Client: Which surface does this nanobody cover on its target, a putative lipoprotein from Pseudomonadota?

Target: MRSKILSIACLGGISITAHAQVACPSGWIPYSATSCGPAPRTQAAPTQQAPTFSLATTWGAIATDGVKGVLGTAVGGESERGAARTAMADCQAKGGATCKVQLTYSNGCGAMIVGSKGFSTAGAGTREEAIQKGMAICQTDGDTACRLYYTDCSLPKSAR

Starting nanobody: EVQLVESGGGLVQPGGSLRLSCAASGGTLSKSQVGWFRQAPGKEREFVAAIDVEYGTTAYADSVKGRFTISADNSKNTAYLQMNSLKPEDTAVYYCAKDRGVGDLDWGQGTLVTVSS

Co-folded model of the target and the binder:
Amino acid sequence: MRSKILSIACLGGISITAHAQVACPSGWIPYSATSCGPAPRTQAAPTQQAPTFSLATTWGAIATDGVKGVLGTAVGGESERGAARTAMADCQAKGGATCKVQLTYSNGCGAMIVGSKGFSTAGAGTREEAIQKGMAICQTDGDTACRLYYTDCSLPKSAR
Amino acid sequence: EVQLVESGGGLVQPGGSLRLSCAASGGTLSKSQVGWFRQAPGKEREFVAAIDVEYGTTAYADSVKGRFTISADNSKNTAYLQMNSLKPEDTAVYYCAKDRGVGDLDWGQGTLVTVSS
Repeated sequence: MRSKILSIACLGGISITAHAQVACPSGWIPYSATSCGPAPRTQAAPTQQAPTFSLATTWGAIATDGVKGVLGTAVGGESERGAARTAMADCQAKGGATCKVQLTYSNGCGAMIVGSKGFSTAGAGTREEAIQKGMAICQTDGDTACRLYYTDCSLPKSAR
Repeated sequence: EVQLVESGGGLVQPGGSLRLSCAASGGTLSKSQVGWFRQAPGKEREFVAAIDVEYGTTAYADSVKGRFTISADNSKNTAYLQMNSLKPEDTAVYYCAKDRGVGDLDWGQGTLVTVSS
């Protein structure tokens, strides 16, 4: 790595022959046949403490008012209740009158599917899986024309 | 599809009362939201009231709060709008609607309410 940044002393020609290097103090490297300097800093010392890594659960939610035709959503919530409140508030701000939480989910994805008779919501670890679950539920009432209406993900994030 | 049939409209004097019914067939109301809307001559359809039939949560337009009451009877698969203290400005065709999802509604054909002395 600190490869070649500094070896400039030698030009041309001549004497490269100085294989007899000056002895360098501990932690120093030759910059030329007759000089030493500190090793380039490789990167800030890696030591330090290893980063304490943890993943925090995040929550998403879906709320709807089917009569007023509004959808409220949340992702990235710190708790199930908080995500539900955020989705409800979003639904109400968009004009919902009888907003209702349809789904809360964590560390994953949610989907809402709408059919000819009703709708379904489902959560899963991936977007595709949540959609597939919602589609299967949509057919439970003998429903037809099931289609994806909404999907989003709320994935774990660094707690620091 | 769910079919909705409204009934109970008619002519009534100011201060009078009517109860509208919305009977559903081809699907159940018990896990749905049901709404009442109205359209006066020359105006856009406007929201009147809604109920979440599963949880019983209700909401009303400001113009009808305290005078109208929405309810549902799951054993009859029917929603109701009790309209009290009626005013001439309540004159409209009243429609019930059942949600199928956000913005997708099954509509009834409407029932006319006329408030006139």

Consultant: It covers several strands and their adjoining loops. Numbering sequentially along each chain, the binder's framework and CDR1 meet the target loop around Val67, CDR2 faces target Lys100, and CDR3 reaches the strands bearing Met112 and Tyr149. All structures and outcomes here are computed, and none is confirmed by experiment.

Client: With the starting design as the reference, what does Tyr55Phe do? This CDR2 tyrosine rests against target Lys100.

Consultant: It scores far below the reference, with no reliable placement on the target. Only a hydroxyl is removed, so a polar tip may matter beside the lysine.

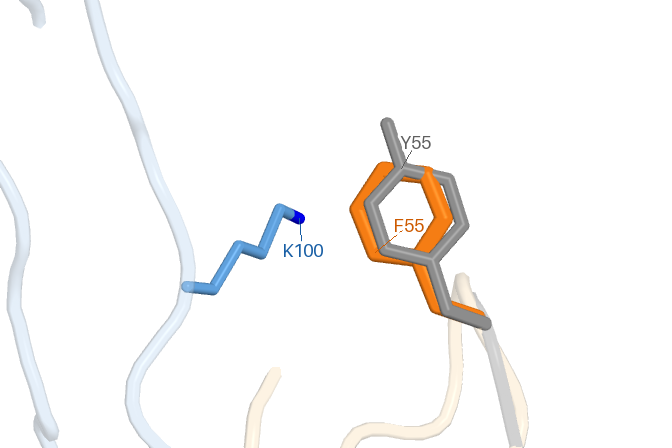
Tyr55Phe overlaid on the reference pose near target Lys100, with the old side chain gray, the new one orange and target residues blue. Only one of the repeated predictions is pictured each time, with dashes for its possible hydrogen bonds; a bond that most other predictions lack is treated as absent in the text.

Client: And Leu105Thr? This CDR3 leucine grazes target Gly66 and Val67.

Consultant: It is predicted to diminish binding sharply, and the pose becomes uncertain. Such light contacts do not explain that loss.

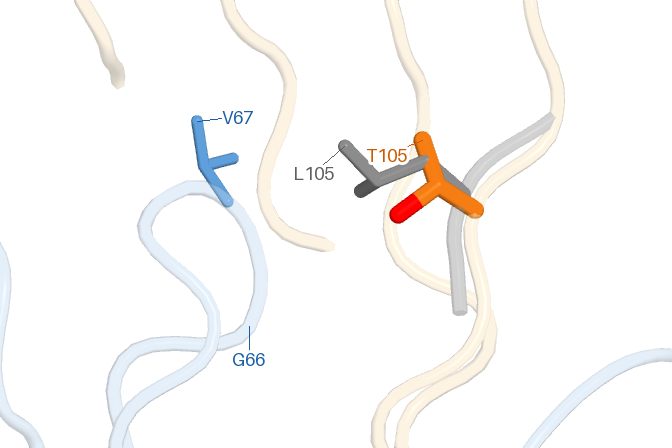
Leu105Thr overlaid near target Gly66 and Val67.

Client: Glu54 in CDR2 forms a salt bridge with target Lys100. What about Glu54Gln?

Consultant: That design is far inferior by the score and has no dependable pose. Glutamine is similar in size but neutral, which suggests the charge matters.

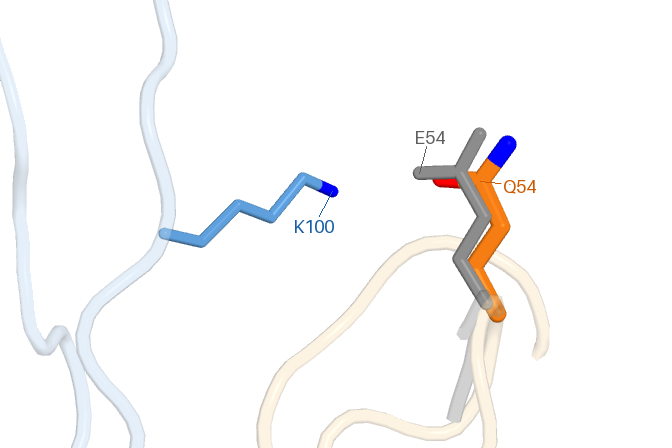
Glu54Gln overlaid near target Lys100.

Client: Next is Gln33Tyr/Asp104Glu. Gln33 in CDR1 hydrogen-bonds to the target backbone at Gly66, Val67 and Thr98, while Asp104 in CDR3 pairs with target Arg147.

Consultant: Expect a much weaker binder, with its position unresolved. A bulky ring probably cannot reproduce the glutamine's hydrogen bonds, but either change could be responsible.

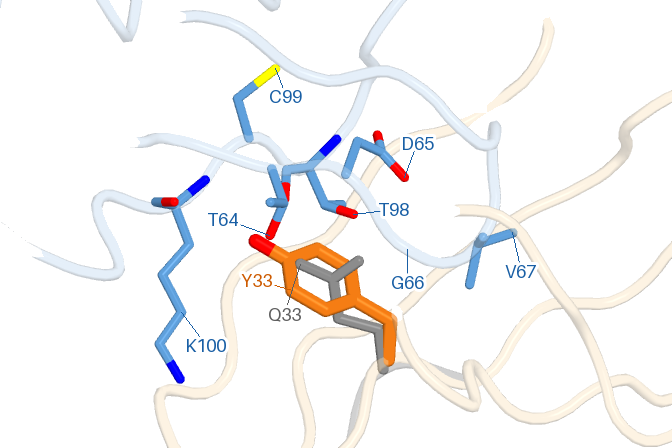
Gln33Tyr overlaid near target Gly66, Val67 and Thr98.

Client: How about Val34Tyr, where the CDR1 valine only brushes target Val67?

Consultant: It scores below the reference, and no clear pose emerges. This position usually points into the nanobody's core, where tyrosine may be too large.

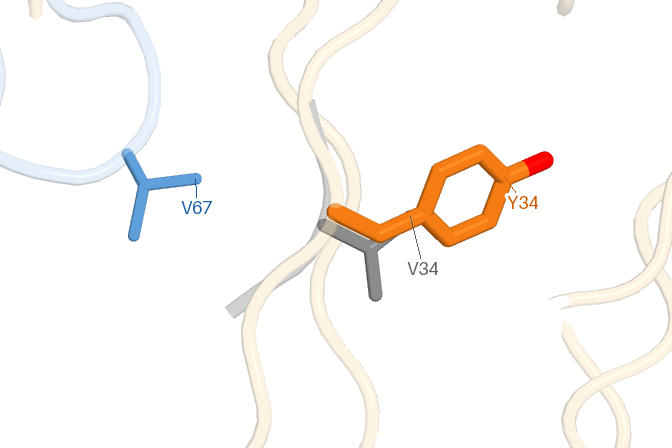
Val34Tyr near target Val67.

Client: What of Gly26Glu/Val102Arg? Gly26 in CDR1 skims target Lys117, and Val102 in CDR3 nestles against target Thr64, Gly69, Val70, Leu71, Met112 and Tyr149.

Consultant: The pair is predicted to diminish binding greatly, leaving no trustworthy pose. A charge in that largely hydrophobic patch is a plausible cause, though Gly26Glu may contribute.

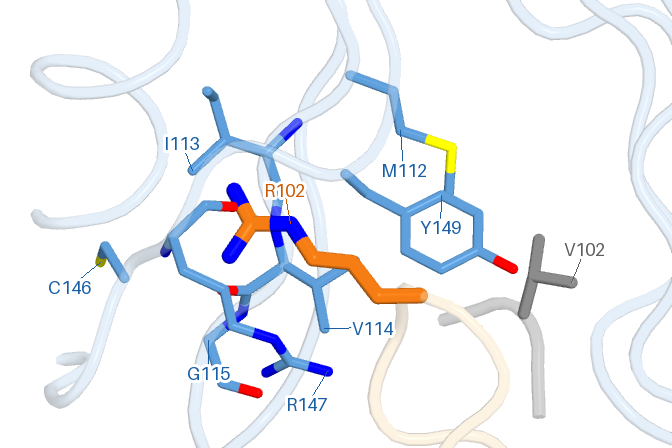
Val102Arg overlaid near target Met112, Val114, Arg147 and Tyr149.

Client: And Val102Gln alone, at the same patch?

Consultant: It scores far below the reference, without a settled placement. Even an uncharged polar group seems unwelcome there.

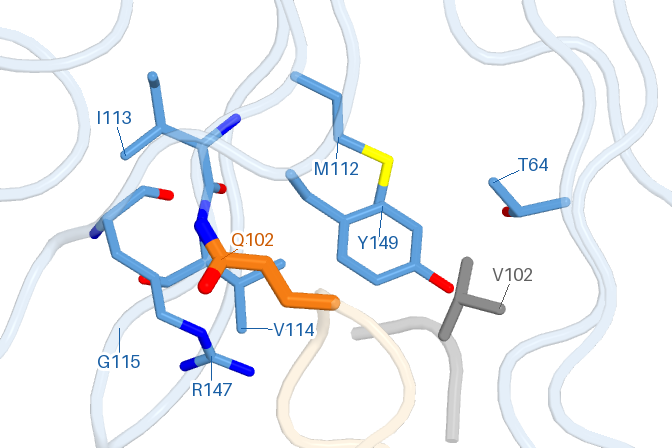
Val102Gln overlaid near target Thr64, Met112, Val114 and Tyr149.

Client: Consider Arg100Gly/Leu105Pro. The binder's Arg100, in CDR3, lies against target Ser116 and Lys117 and hydrogen-bonds to the backbones of Ser116 and Phe119. Leu105 has its light contact with the Val67 loop.

Consultant: This is expected to be a far weaker binder, and its pose is unclear. Glycine removes the arginine's packing and proline restricts the backbone, so either could unsettle CDR3.

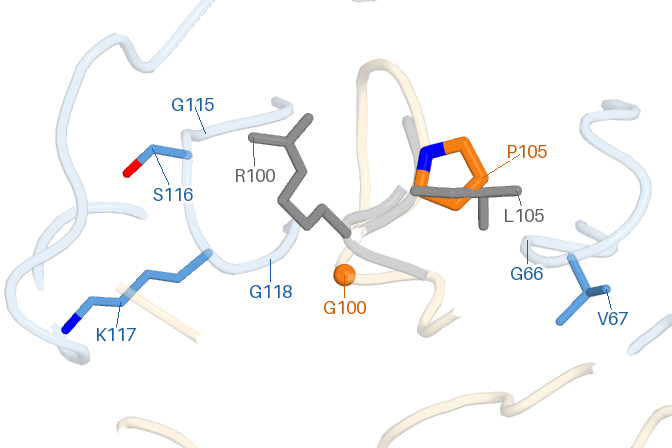
Arg100Gly/Leu105Pro overlaid near target Gly66, Val67, Ser116 and Lys117.

Client: What about Gly103Asn? This CDR3 glycine just reaches target Gly66 and Gly69.

Consultant: By the score it is greatly inferior, with no convincing pose. Asparagine may fit poorly in this conformation of the loop, though the contacts cannot establish that.

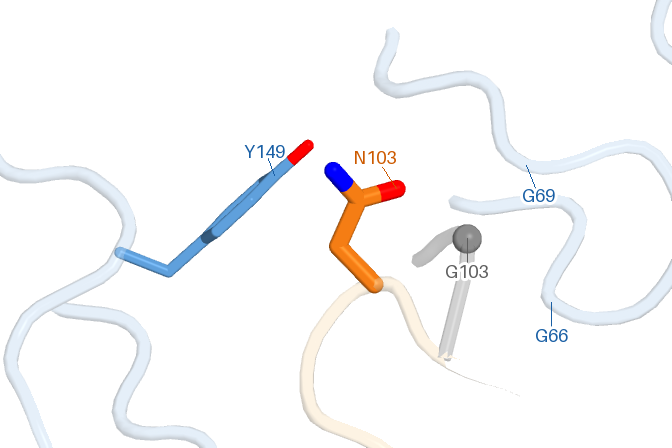
Gly103Asn overlaid near target Gly66, Gly69 and Tyr149.

Client: And Arg100Leu, replacing the arginine that lies along target Ser116 and Lys117?

Consultant: Predicted binding diminishes steeply, and the placement is doubtful. Leucine's side chain can pack but cannot donate a hydrogen bond, which this loop may require.

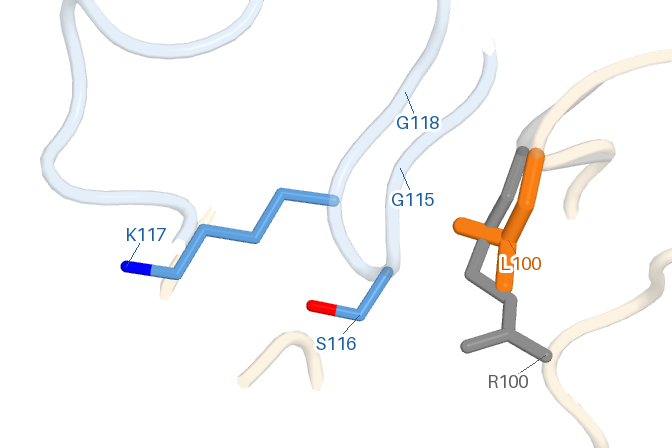
Arg100Leu near target Gly115, Ser116, Lys117 and Gly118.

Client: Arg100Ser/Leu105Lys alters that arginine and the leucine beside target Val67. How does it fare?

Consultant: It scores far below the reference and lacks a credible pose. Serine may be too short to replace arginine, but the lysine's effect cannot be separated out.

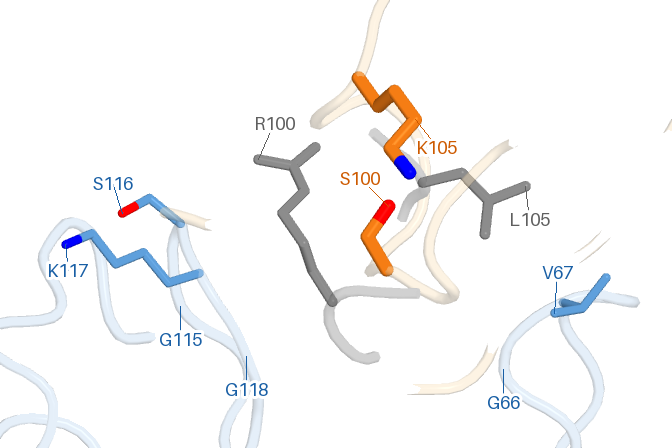
Arg100Ser/Leu105Lys overlaid near target Gly66, Val67, Ser116 and Lys117.

Client: Then Val34Leu/Arg100Leu, at the light contact with target Val67 and the hydrogen bond to target Ser116?

Consultant: A much weaker binder is expected, again with an unresolved pose. Arg100Leu does that alone, so we learn only that Val34Leu does not rescue it.

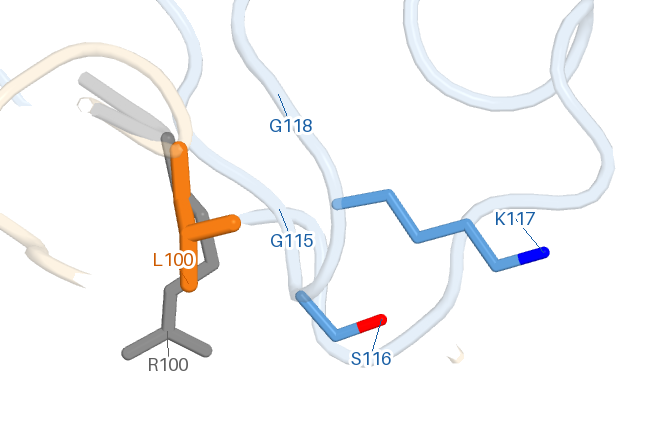
Arg100Leu overlaid near target Ser116, Lys117 and Gly118.

Client: What about Tyr55Glu/Asp104Ile? Tyr55 leans on target Lys100, and Asp104 forms the salt bridge with target Arg147.

Consultant: This design is superior by the score and becomes the reference. Glu55 keeps the packing on Lys100 and adds a salt bridge, joining the binder's Asp52 and Glu54. Ile104 trades the Arg147 bridge for hydrophobic contact with target Val114. Either or both could account for the gain.

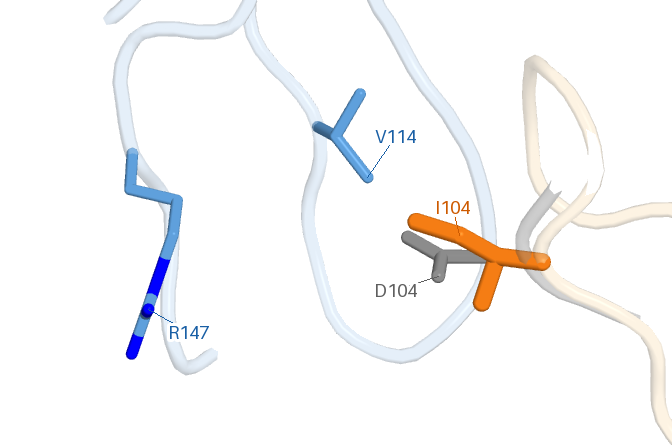
Asp104Ile near target Val114 and Arg147.

Client: On that background, what does Asp52Glu/Gly103Leu do? Asp52 in CDR2 pairs with target Lys100, and Gly103 now shares a backbone hydrogen bond with target Gly66.

Consultant: It is predicted to diminish binding heavily, with no firm pose. The longer acid may misalign the salt bridge, or leucine may crowd the backbone contact.

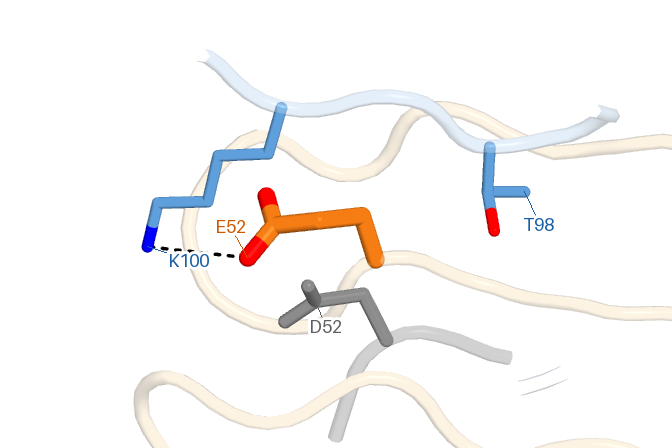
Asp52Glu near target Thr98 and Lys100.

Client: And Gly103Lys alone, at that backbone contact with Gly66?

Consultant: It scores below the reference. The hydrogen bond disappears and lysine only grazes target Gly69 and Tyr149, apparently too little compensation.

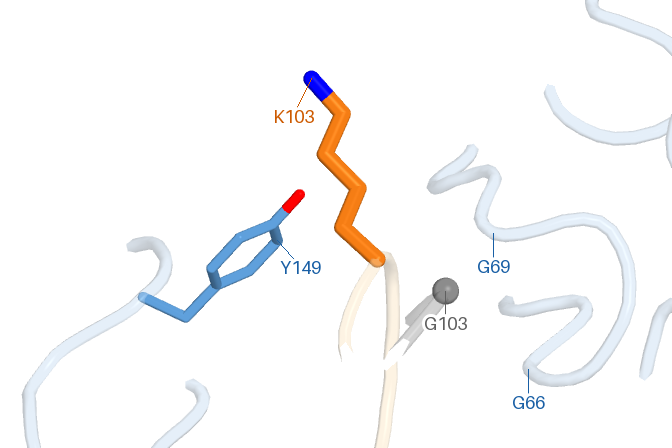
Gly103Lys near target Gly66, Gly69 and Tyr149.

Client: How about Gly101Ser/Val102Phe? Gly101 in CDR3 makes slight contact with target Gly66 and Phe119, and Val102 sits on the patch around target Val70, Met112 and Tyr149.

Consultant: This is expected to be a far stronger binder, and it becomes the reference. Ser101 hydrogen-bonds to the target backbone at Gly115 and Gly118. Phe102 keeps the valine's contacts and adds target Leu71, Val114 and Phe119, suggesting a fuller hydrophobic fit, though neither change is tested alone. Elsewhere, binder Phe47 gains target Ala97, while binder Ala50 and Ile104 lose their packing on Val67 and Val114, respectively.

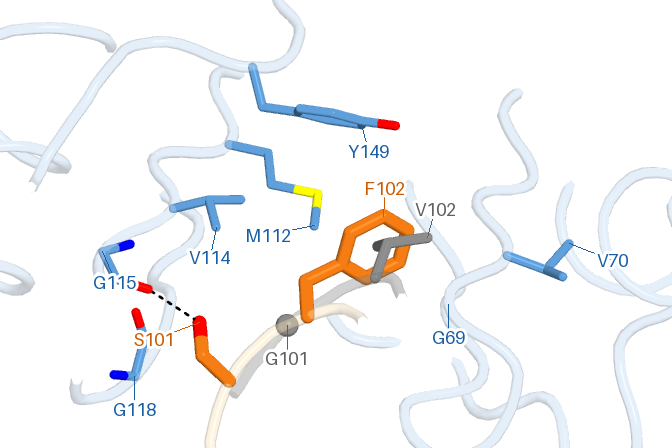
Gly101Ser/Val102Phe near target Val70, Met112, Val114, Gly115, Gly118 and Tyr149.

Client: What does Gly103Lys do in this reference, where the glycine only brushes target Gly66 and Gly69?

Consultant: Here it is predicted to boost binding, and it is kept. Lys103 lies against Gly69 and hydrogen-bonds to its backbone. Binder Phe47 and Ala50 regain target Val67, while Phe102 loses target Phe119 and Leu105 loses Val67. The glycine has no hydrogen bond to give up this time, and its new neighbors may position lysine better, which could explain the reversal.

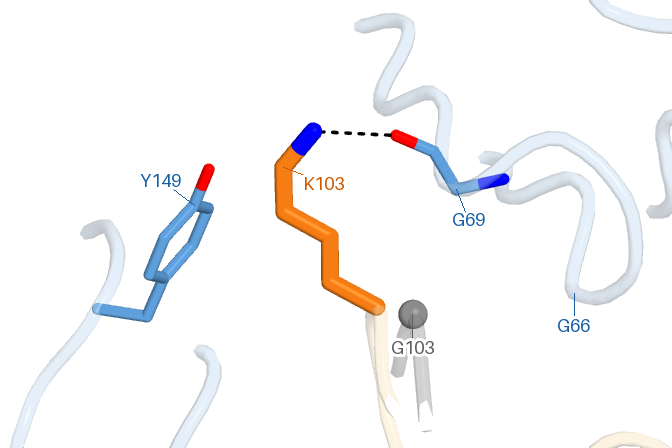
Gly103Lys near target Gly66, Gly69 and Tyr149.

Client: Which design is best overall?

Consultant: That one, carrying Tyr55Glu/Gly101Ser/Val102Phe/Gly103Lys/Asp104Ile. It scores far above the start and has a confidently predicted interface.

Final nanobody: EVQLVESGGGLVQPGGSLRLSCAASGGTLSKSQVGWFRQAPGKEREFVAAIDVEEGTTAYADSVKGRFTISADNSKNTAYLQMNSLKPEDTAVYYCAKDRSFKILDWGQGTLVTVSS

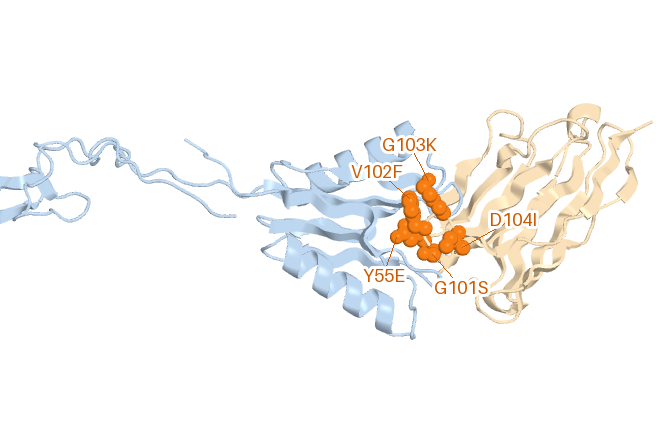
The final complex, with the target pale blue, the binder pale orange and side chains that differ from the start as orange spheres.

Client: So what does this target want from a binder?

Consultant: The predictions favor a hydrophobic side chain at binder position 102, with phenylalanine the best seen, covering target Val70, Leu71, Met112, Val114 and Tyr149. Around it they favor hydrogen bonds to the target's backbone: Arg100 to Ser116, Ser101 to Gly115 and Gly118, and Lys103 to Gly69, the last helping only alongside Ser101 and Phe102.

They also favor acids at binder positions 52, 54 and 55 around target Lys100. The binder's Gln33 supplies hydrogen bonds to target Gly66 and Thr98, while its Phe37, Phe47 and Ala50 give target Val67 nonpolar cover. The salt bridge to target Arg147 appears dispensable.

They argue against polar or charged residues at binder position 102, neutralizing Glu54, phenylalanine at 55, tyrosine at 34, and replacing Arg100 or Leu105 with the residues tried. Position 103 is best judged together with its neighbors, since the same lysine is predicted to hurt in one setting and help in another.